Biochemist: A phenylalanine sits on a loop of our target, a cupin from the Bacteroidota/Chlorobiota group, and a nanobody reaches toward it.

The target sequence is: MEKHSIKKFITKSFNEPDEKTGLPGAILESVQLGELTIHRMTFEPGWRWTASLPEILGTETCEFEHPAWILLSGRFVVKMNDGRTQEYGPGDLGMIPPGHDAWVKGDAPVVALDIQINR

The starting nanobody is: QVQLVESGGGLVQAGDSLRLSCAASGLTSSINSMGWFRQAPGREREFVASIQLGNGRTYGTDSVKGRFAISRDNAKNTMYLQMNSLKPEDTAVYYCAAFDPGIGLLNQDYWGQGTQVTVSS

How do they meet?

Structural biologist: All structures and binding effects here come from prediction, not laboratory measurement. Numbering runs sequentially along each chain, with no antibody scheme. The nanobody's CDR3 reaches that phenylalanine, Phe64, while CDR1 and CDR2 meet the target's Glu55–Leu57 helix and adjoining Gly58. The framework lies along the target's Glu19–Leu23 strand. Each candidate is compared with the template, the best design so far.

Biochemist: All mutations are in the nanobody. In CDR2, Ser50 hydrogen-bonds to the backbone of the target's Glu55. Is the S50N candidate predicted to bind more strongly?

Structural biologist: No, more weakly, so serine stays. Asparagine keeps that bond and also touches and bonds to the target's Ile56, but the nanobody's Ser33 loses its bond to Leu57. The larger side chain may disturb the fit against the helix.

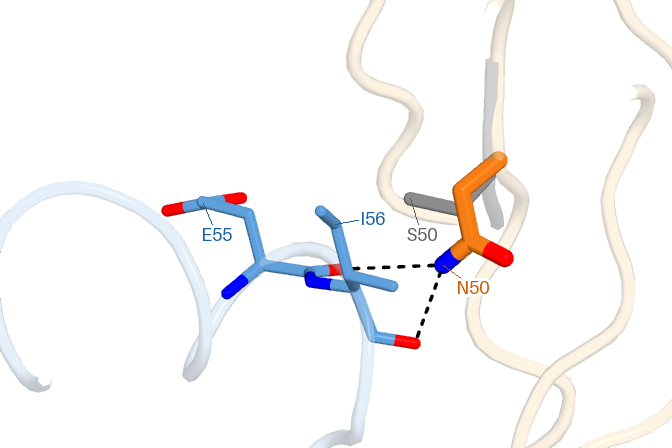
S50N beside the target's Glu55 and Ile56, with the old side chain gray, the new one orange and target residues blue. Each close-up shows one of several predicted models, with close polar atoms joined by dashes; some don't hold up in repeat predictions, and the text doesn't count them.

Biochemist: Arg57, also in CDR2, has no lasting contact with the target. Is R57Q predicted to strengthen or weaken binding?

Structural biologist: Neither; predicted binding stays about the same, and the template stands. Glutamine finds no regular partner either, so there is probably little to gain or lose.

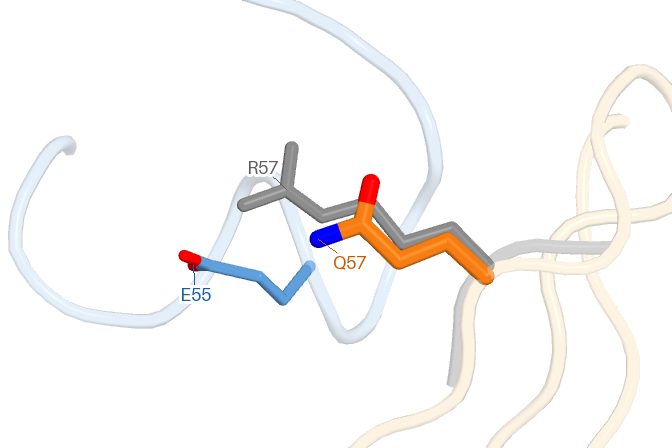
R57Q with the target's Glu55.

Biochemist: Asn32 in CDR1 rests against the target's Gly58 and hydrogen-bonds to its backbone. Good or bad for predicted binding: N32R?

Structural biologist: Good, and it becomes the template. Arginine gives up the bond but stays against Gly58, while the nanobody's Ser33 and Leu106 gain contact with the target's Leu57 and Leu28, respectively. Covering the glycine may matter more than bonding to it.

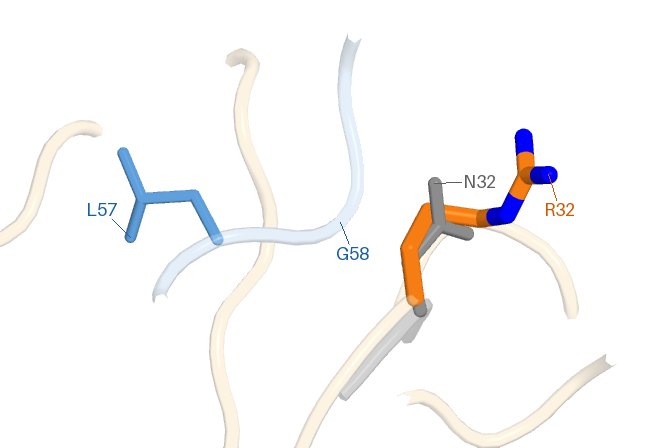
N32R with the target's Leu57 and Gly58.

Biochemist: Ser33 in CDR1 touches the target's Leu57 and bonds to the backbone of Ile56 and Leu57, while Ser50 bonds to Glu55. Does S33G with S50G give a stronger binder in the model?

Structural biologist: No, a far weaker one, so both serines stay. Gly33 only grazes the helix, Gly50 loses touch, and the nanobody's Tyr59 leaves Ile56. Removing both hydroxyls probably loosens the hold on the helix, though this pair cannot apportion the blame.

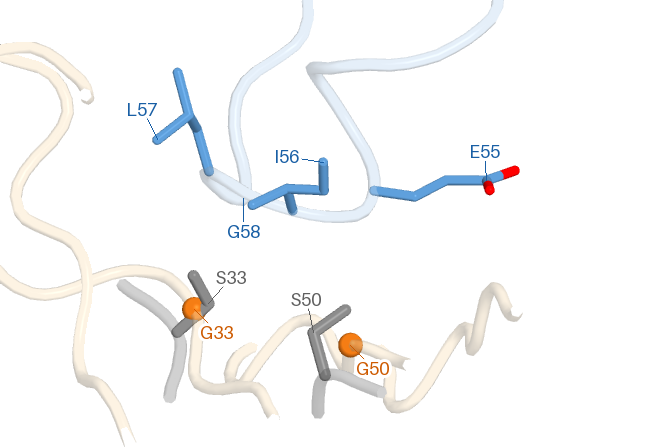
S33G and S50G with the target's Glu55, Ile56, Leu57 and Gly58.

Biochemist: Is S33G alone, changing just the serine bonded to the target's Ile56 and Leu57, predicted to strengthen or weaken binding?

Structural biologist: Weaken it, though less than the pair does. Glycine merely brushes Leu57, and a new bond from the nanobody's Gln52 to the target's Pro54 backbone apparently cannot compensate. Each serine seems to contribute, and the template is unchanged.

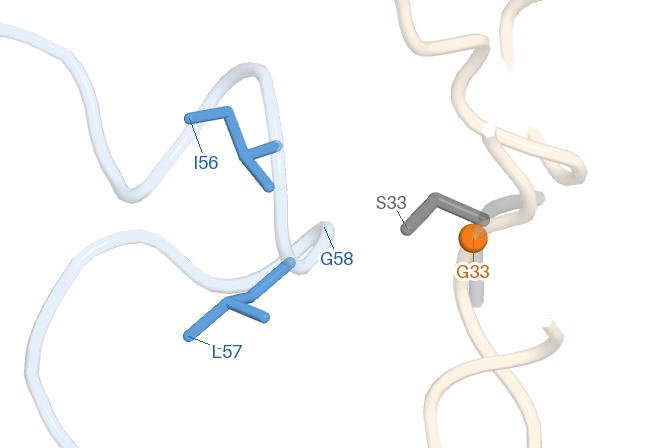
S33G with the target's Ile56, Leu57 and Gly58.

Biochemist: Take that same helix-bound Ser33 together with Asn107 in CDR3, which only skims the target's Thr37 and His39. Good or bad in the prediction: S33F with N107Y?

Structural biologist: Very bad, and neither is kept. The model cannot place the nanobody reliably, so there are no contacts to interpret. Either ring might crowd the interface, but their effects cannot be separated.

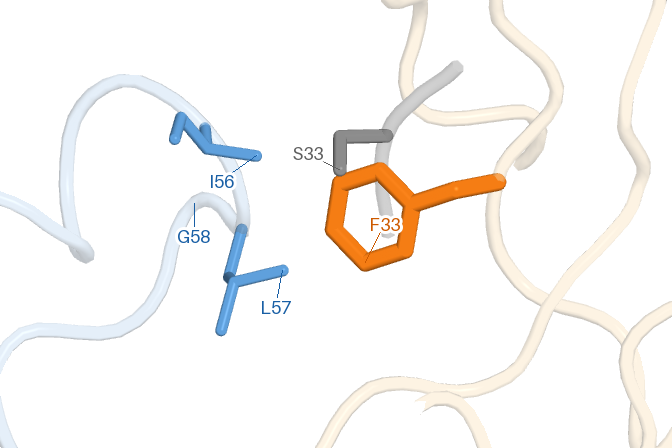
S33F with the target's Ile56, Leu57 and Gly58.

Biochemist: Leu106 in CDR3 now lies against the target's Thr21 and Leu28. Is the L106I candidate expected to bind more strongly?

Structural biologist: Yes, and it is the new template. Isoleucine meets the target's Leu23 and Leu57, while the nanobody's Asn107 gains contact with Glu19 and hydrogen bonds to Thr21 and the Leu28 backbone. Branching nearer the backbone may suit this hydrophobic patch and position the neighboring asparagine.

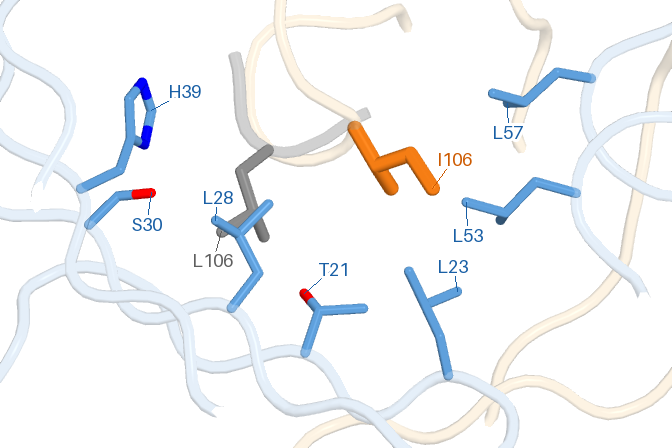
L106I with the target's Thr21, Leu23, Leu28 and Leu57.

Biochemist: Gly104 in CDR3 just brushes the target's Phe64. Is G104F predicted to strengthen or weaken binding?

Structural biologist: Weaken it, so glycine stays. The ring reaches the target's Leu28, His39, Met41, Phe64 and His66, but the nanobody's Leu105 loses His39 and Phe64, and its Arg45 loses a bond to Thr21. Phenylalanine seems to compete for a surface that Leu105 already serves.

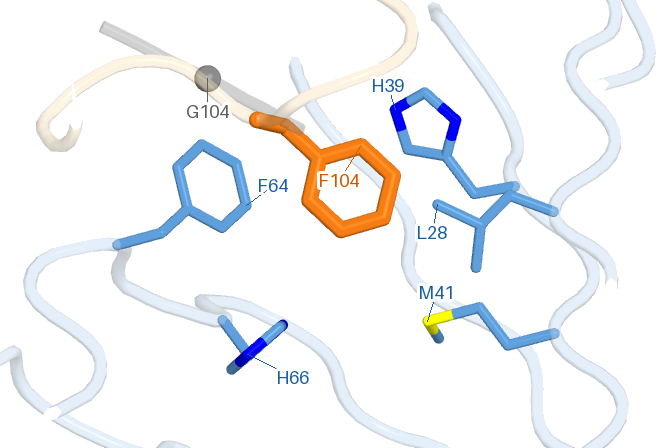
G104F with the target's Leu28, His39, Met41, Phe64 and His66.

Biochemist: Back to Ser33, with its bonds to the target's Ile56 and Leu57 backbone. Good or bad for modelled binding: S33Q?

Structural biologist: Neither good nor bad, and serine is retained. Glutamine bonds to the Glu55 and Ile56 backbone and lies along Ile56, Leu57 and Gly58. However, the nanobody's Arg32 and Gln52 leave Gly58, and its Phe47 loses a backbone bond to Gly22. Gains and losses plausibly cancel.

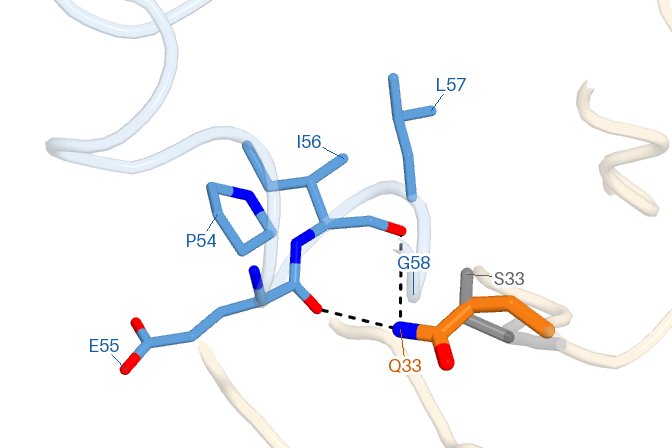
S33Q with the target's Glu55, Ile56, Leu57 and Gly58.

Biochemist: Ile106 nestles against the target's Leu23 and Leu57. Does I106F make a stronger binder in the prediction?

Structural biologist: No, a weaker one, so isoleucine stays. The ring goes to the target's Leu28 and His39, while the nanobody's Leu105 trades His39 and Phe64 for Leu23 and Leu57. Hydrophobicity alone seems insufficient when the shape rearranges the loop's contacts.

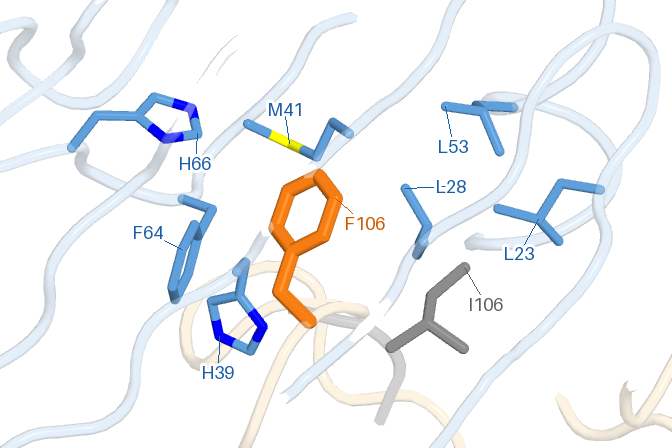
I106F with the target's Leu23, Leu28, His39 and Phe64.

Biochemist: Gly102 in CDR3 makes only glancing contact with the target's Glu63. Is G102K predicted to strengthen or weaken binding?

Structural biologist: Weaken it, and the template stands. Despite the opposite charges, lysine forms no salt bridge and only skims Glu63 and Phe64. The nanobody's Leu105 loses the target's Leu28 and His39, so the loop may need glycine's flexibility here.

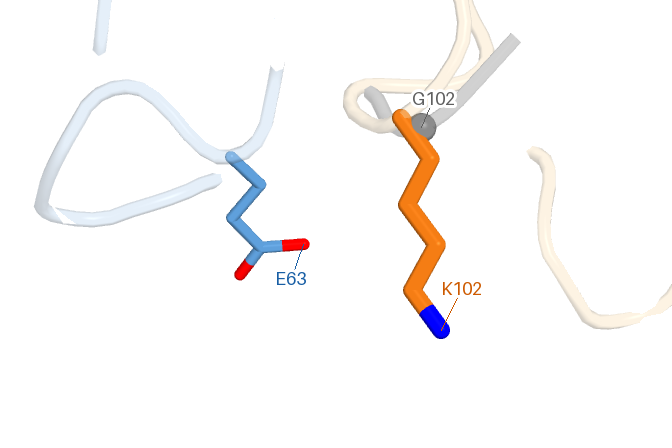
G102K with the target's Glu63.

Biochemist: Arg32 covers the target's Gly58, and Gly104 grazes Phe64. Good or bad for computed binding: R32L with G104F?

Structural biologist: Bad, and the pair is dropped. Leu32 still covers Gly58, but Phe104 again spreads over the surface around Phe64, and the nanobody's Leu105 loses Leu28 and His39. This resembles G104F alone, making the ring the likelier cause.

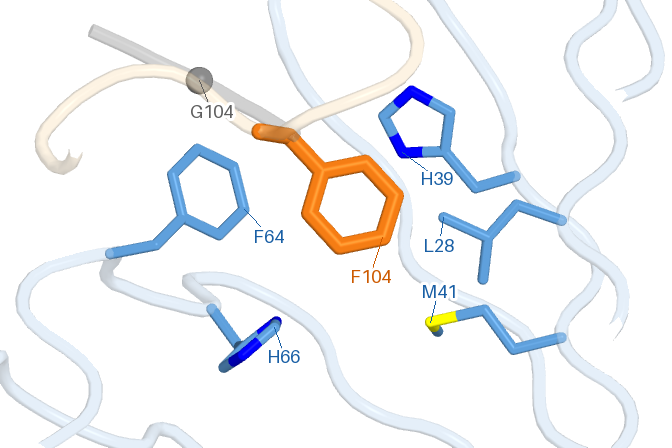
G104F with the target's Leu28, His39, Met41, Phe64 and His66.

Biochemist: Consider Ser50 again, bonded to the target's Glu55 backbone. Is the S50A candidate predicted to be a stronger binder?

Structural biologist: No, a much weaker one, so serine remains. Alanine touches Ile56 but cannot make the bond, and farther away the nanobody's Arg45 loses its bond to Thr21 while Leu105 leaves His39 and Phe64. Taken with the asparagine result, this suggests the position needs both small size and a hydrogen-bonding group.

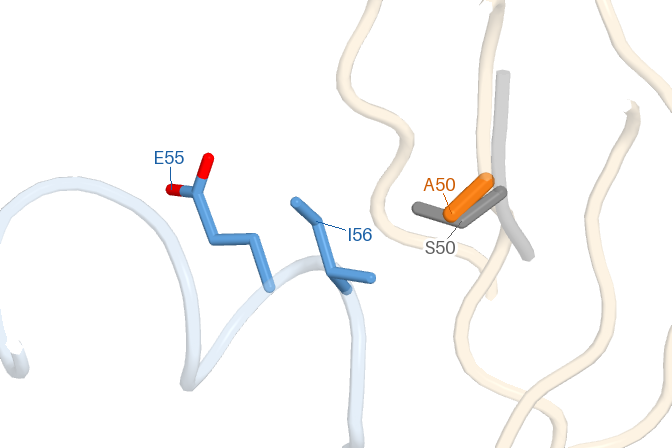
S50A with the target's Glu55 and Ile56.

Biochemist: In the present template, the nanobody's Arg57 forms a salt bridge with the target's Glu55. Is R57G predicted to strengthen or weaken binding?

Structural biologist: Neither; predicted binding hardly moves, and arginine stays. Glycine makes no lasting contact, so the bridge appears dispensable, perhaps because water competes for those charges.

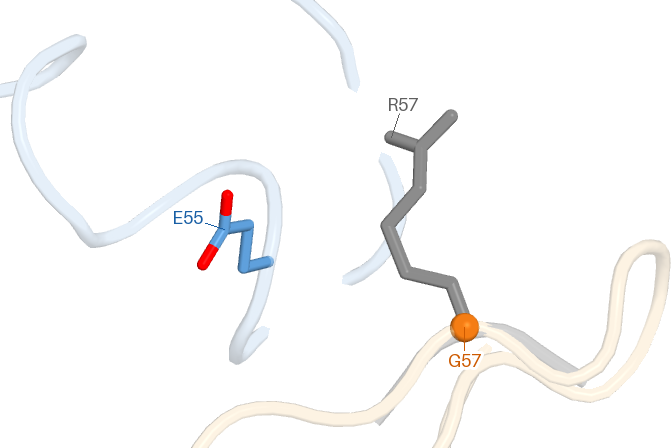
R57G with the target's Glu55.

Biochemist: Again Arg32 lies on the target's Gly58 and Gly104 skims Phe64. Good or bad for predicted binding: R32L with G104K?

Structural biologist: Good, and both enter the template. Leu32 keeps the Gly58 contact, Lys104 only brushes Phe64, and the nanobody's Gln52 gains a bond to the target's Pro54 backbone. That bond also appears in weaker candidates, so the contacts don't explain the gain, and neither mutation can take sole credit. Lysine does seem to leave Leu105 undisturbed, unlike phenylalanine.

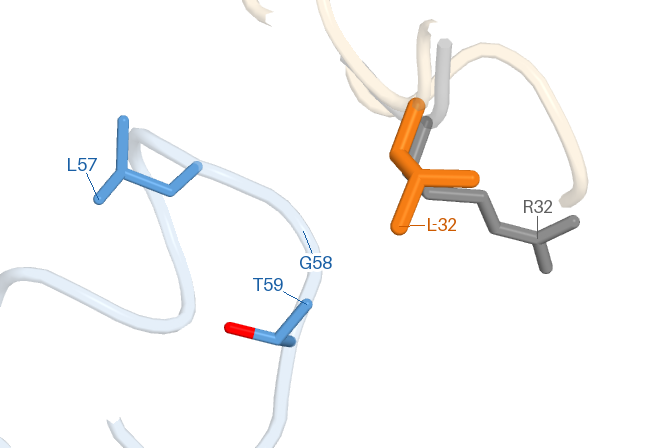
R32L with the target's Leu57, Gly58 and Thr59.

Biochemist: Ile106 now touches the target's Leu23, Leu28 and Leu57. Does the reversion I106L give a stronger binder in the model?

Structural biologist: No, a far weaker one, so isoleucine is kept. Leucine only grazes Leu28, and the nanobody's Asn107 loses its contact with Glu19 and its bonds to Thr21 and Leu28. This mirrors L106I and supports the idea that isoleucine's shape positions its neighbor.

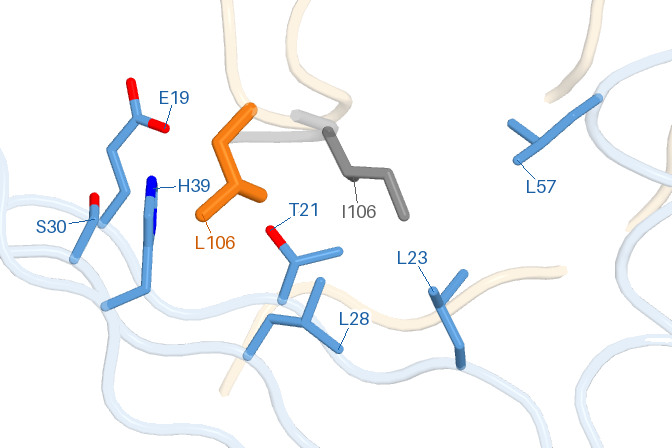
I106L with the target's Glu19, Thr21, Leu23, Leu28 and Leu57.

Biochemist: Tyr59 in CDR2 lies across the target's Ser52, Glu55 and Ile56. Is Y59D predicted to strengthen or weaken binding?

Structural biologist: Neither; predicted binding is about level, and tyrosine stays. Aspartate touches only Glu55, and the nanobody's Ile106 loses the target's Leu23. The contacts don't explain this tolerance, though the ring may simply contribute little.

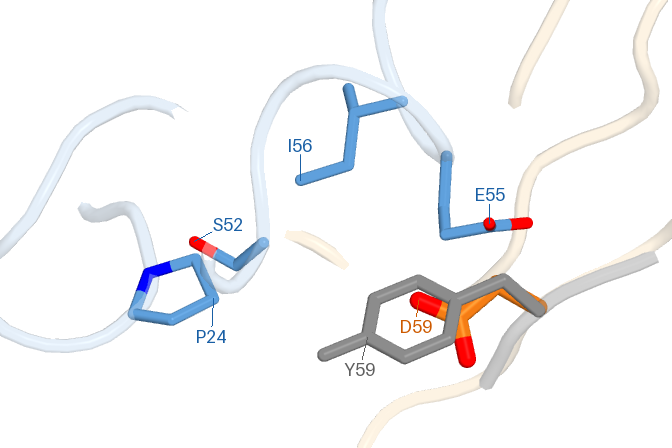
Y59D with the target's Ser52, Glu55 and Ile56.

Biochemist: Which design comes out best overall?

Structural biologist: The one carrying N32L, G104K and L106I. It is predicted to bind far better than the start, with a confidently modelled interface.

Its sequence is: QVQLVESGGGLVQAGDSLRLSCAASGLTSSILSMGWFRQAPGREREFVASIQLGNGRTYGTDSVKGRFAISRDNAKNTMYLQMNSLKPEDTAVYYCAAFDPGIKLINQDYWGQGTQVTVSS

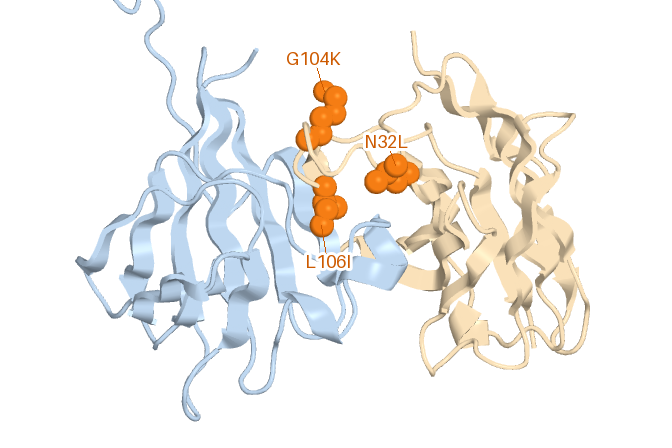
The whole final complex, with the target pale blue, the nanobody pale orange and side chains that differ from the start as orange spheres.

Biochemist: So what does this target want from a binder?

Structural biologist: The predictions favor hydrogen bonds to the backbone of the target's helix, from serine at nanobody position 50 and serine or glutamine at 33. In CDR3, they favor isoleucine at 106 against the target's Leu23, Leu28 and Leu57, with Asn107 bonding to Thr21, Leu28 and Ser30, and Leu105 covering His39, Met41 and Phe64. The framework's Phe37, Arg45 and Phe47 hold the Glu19–Leu23 strand, although no mutation tests them. Leucine at 32 and lysine at 104 are favored as a pair, while nanobody positions 57 and 59 appear tolerant.

The predictions argue against glycine at 33, alanine or asparagine at 50, lysine at 102, phenylalanine at 104 or 106, leucine at 106, and rings at 33 and 107 together. Above all, they favor side chains that fit without displacing their neighbors.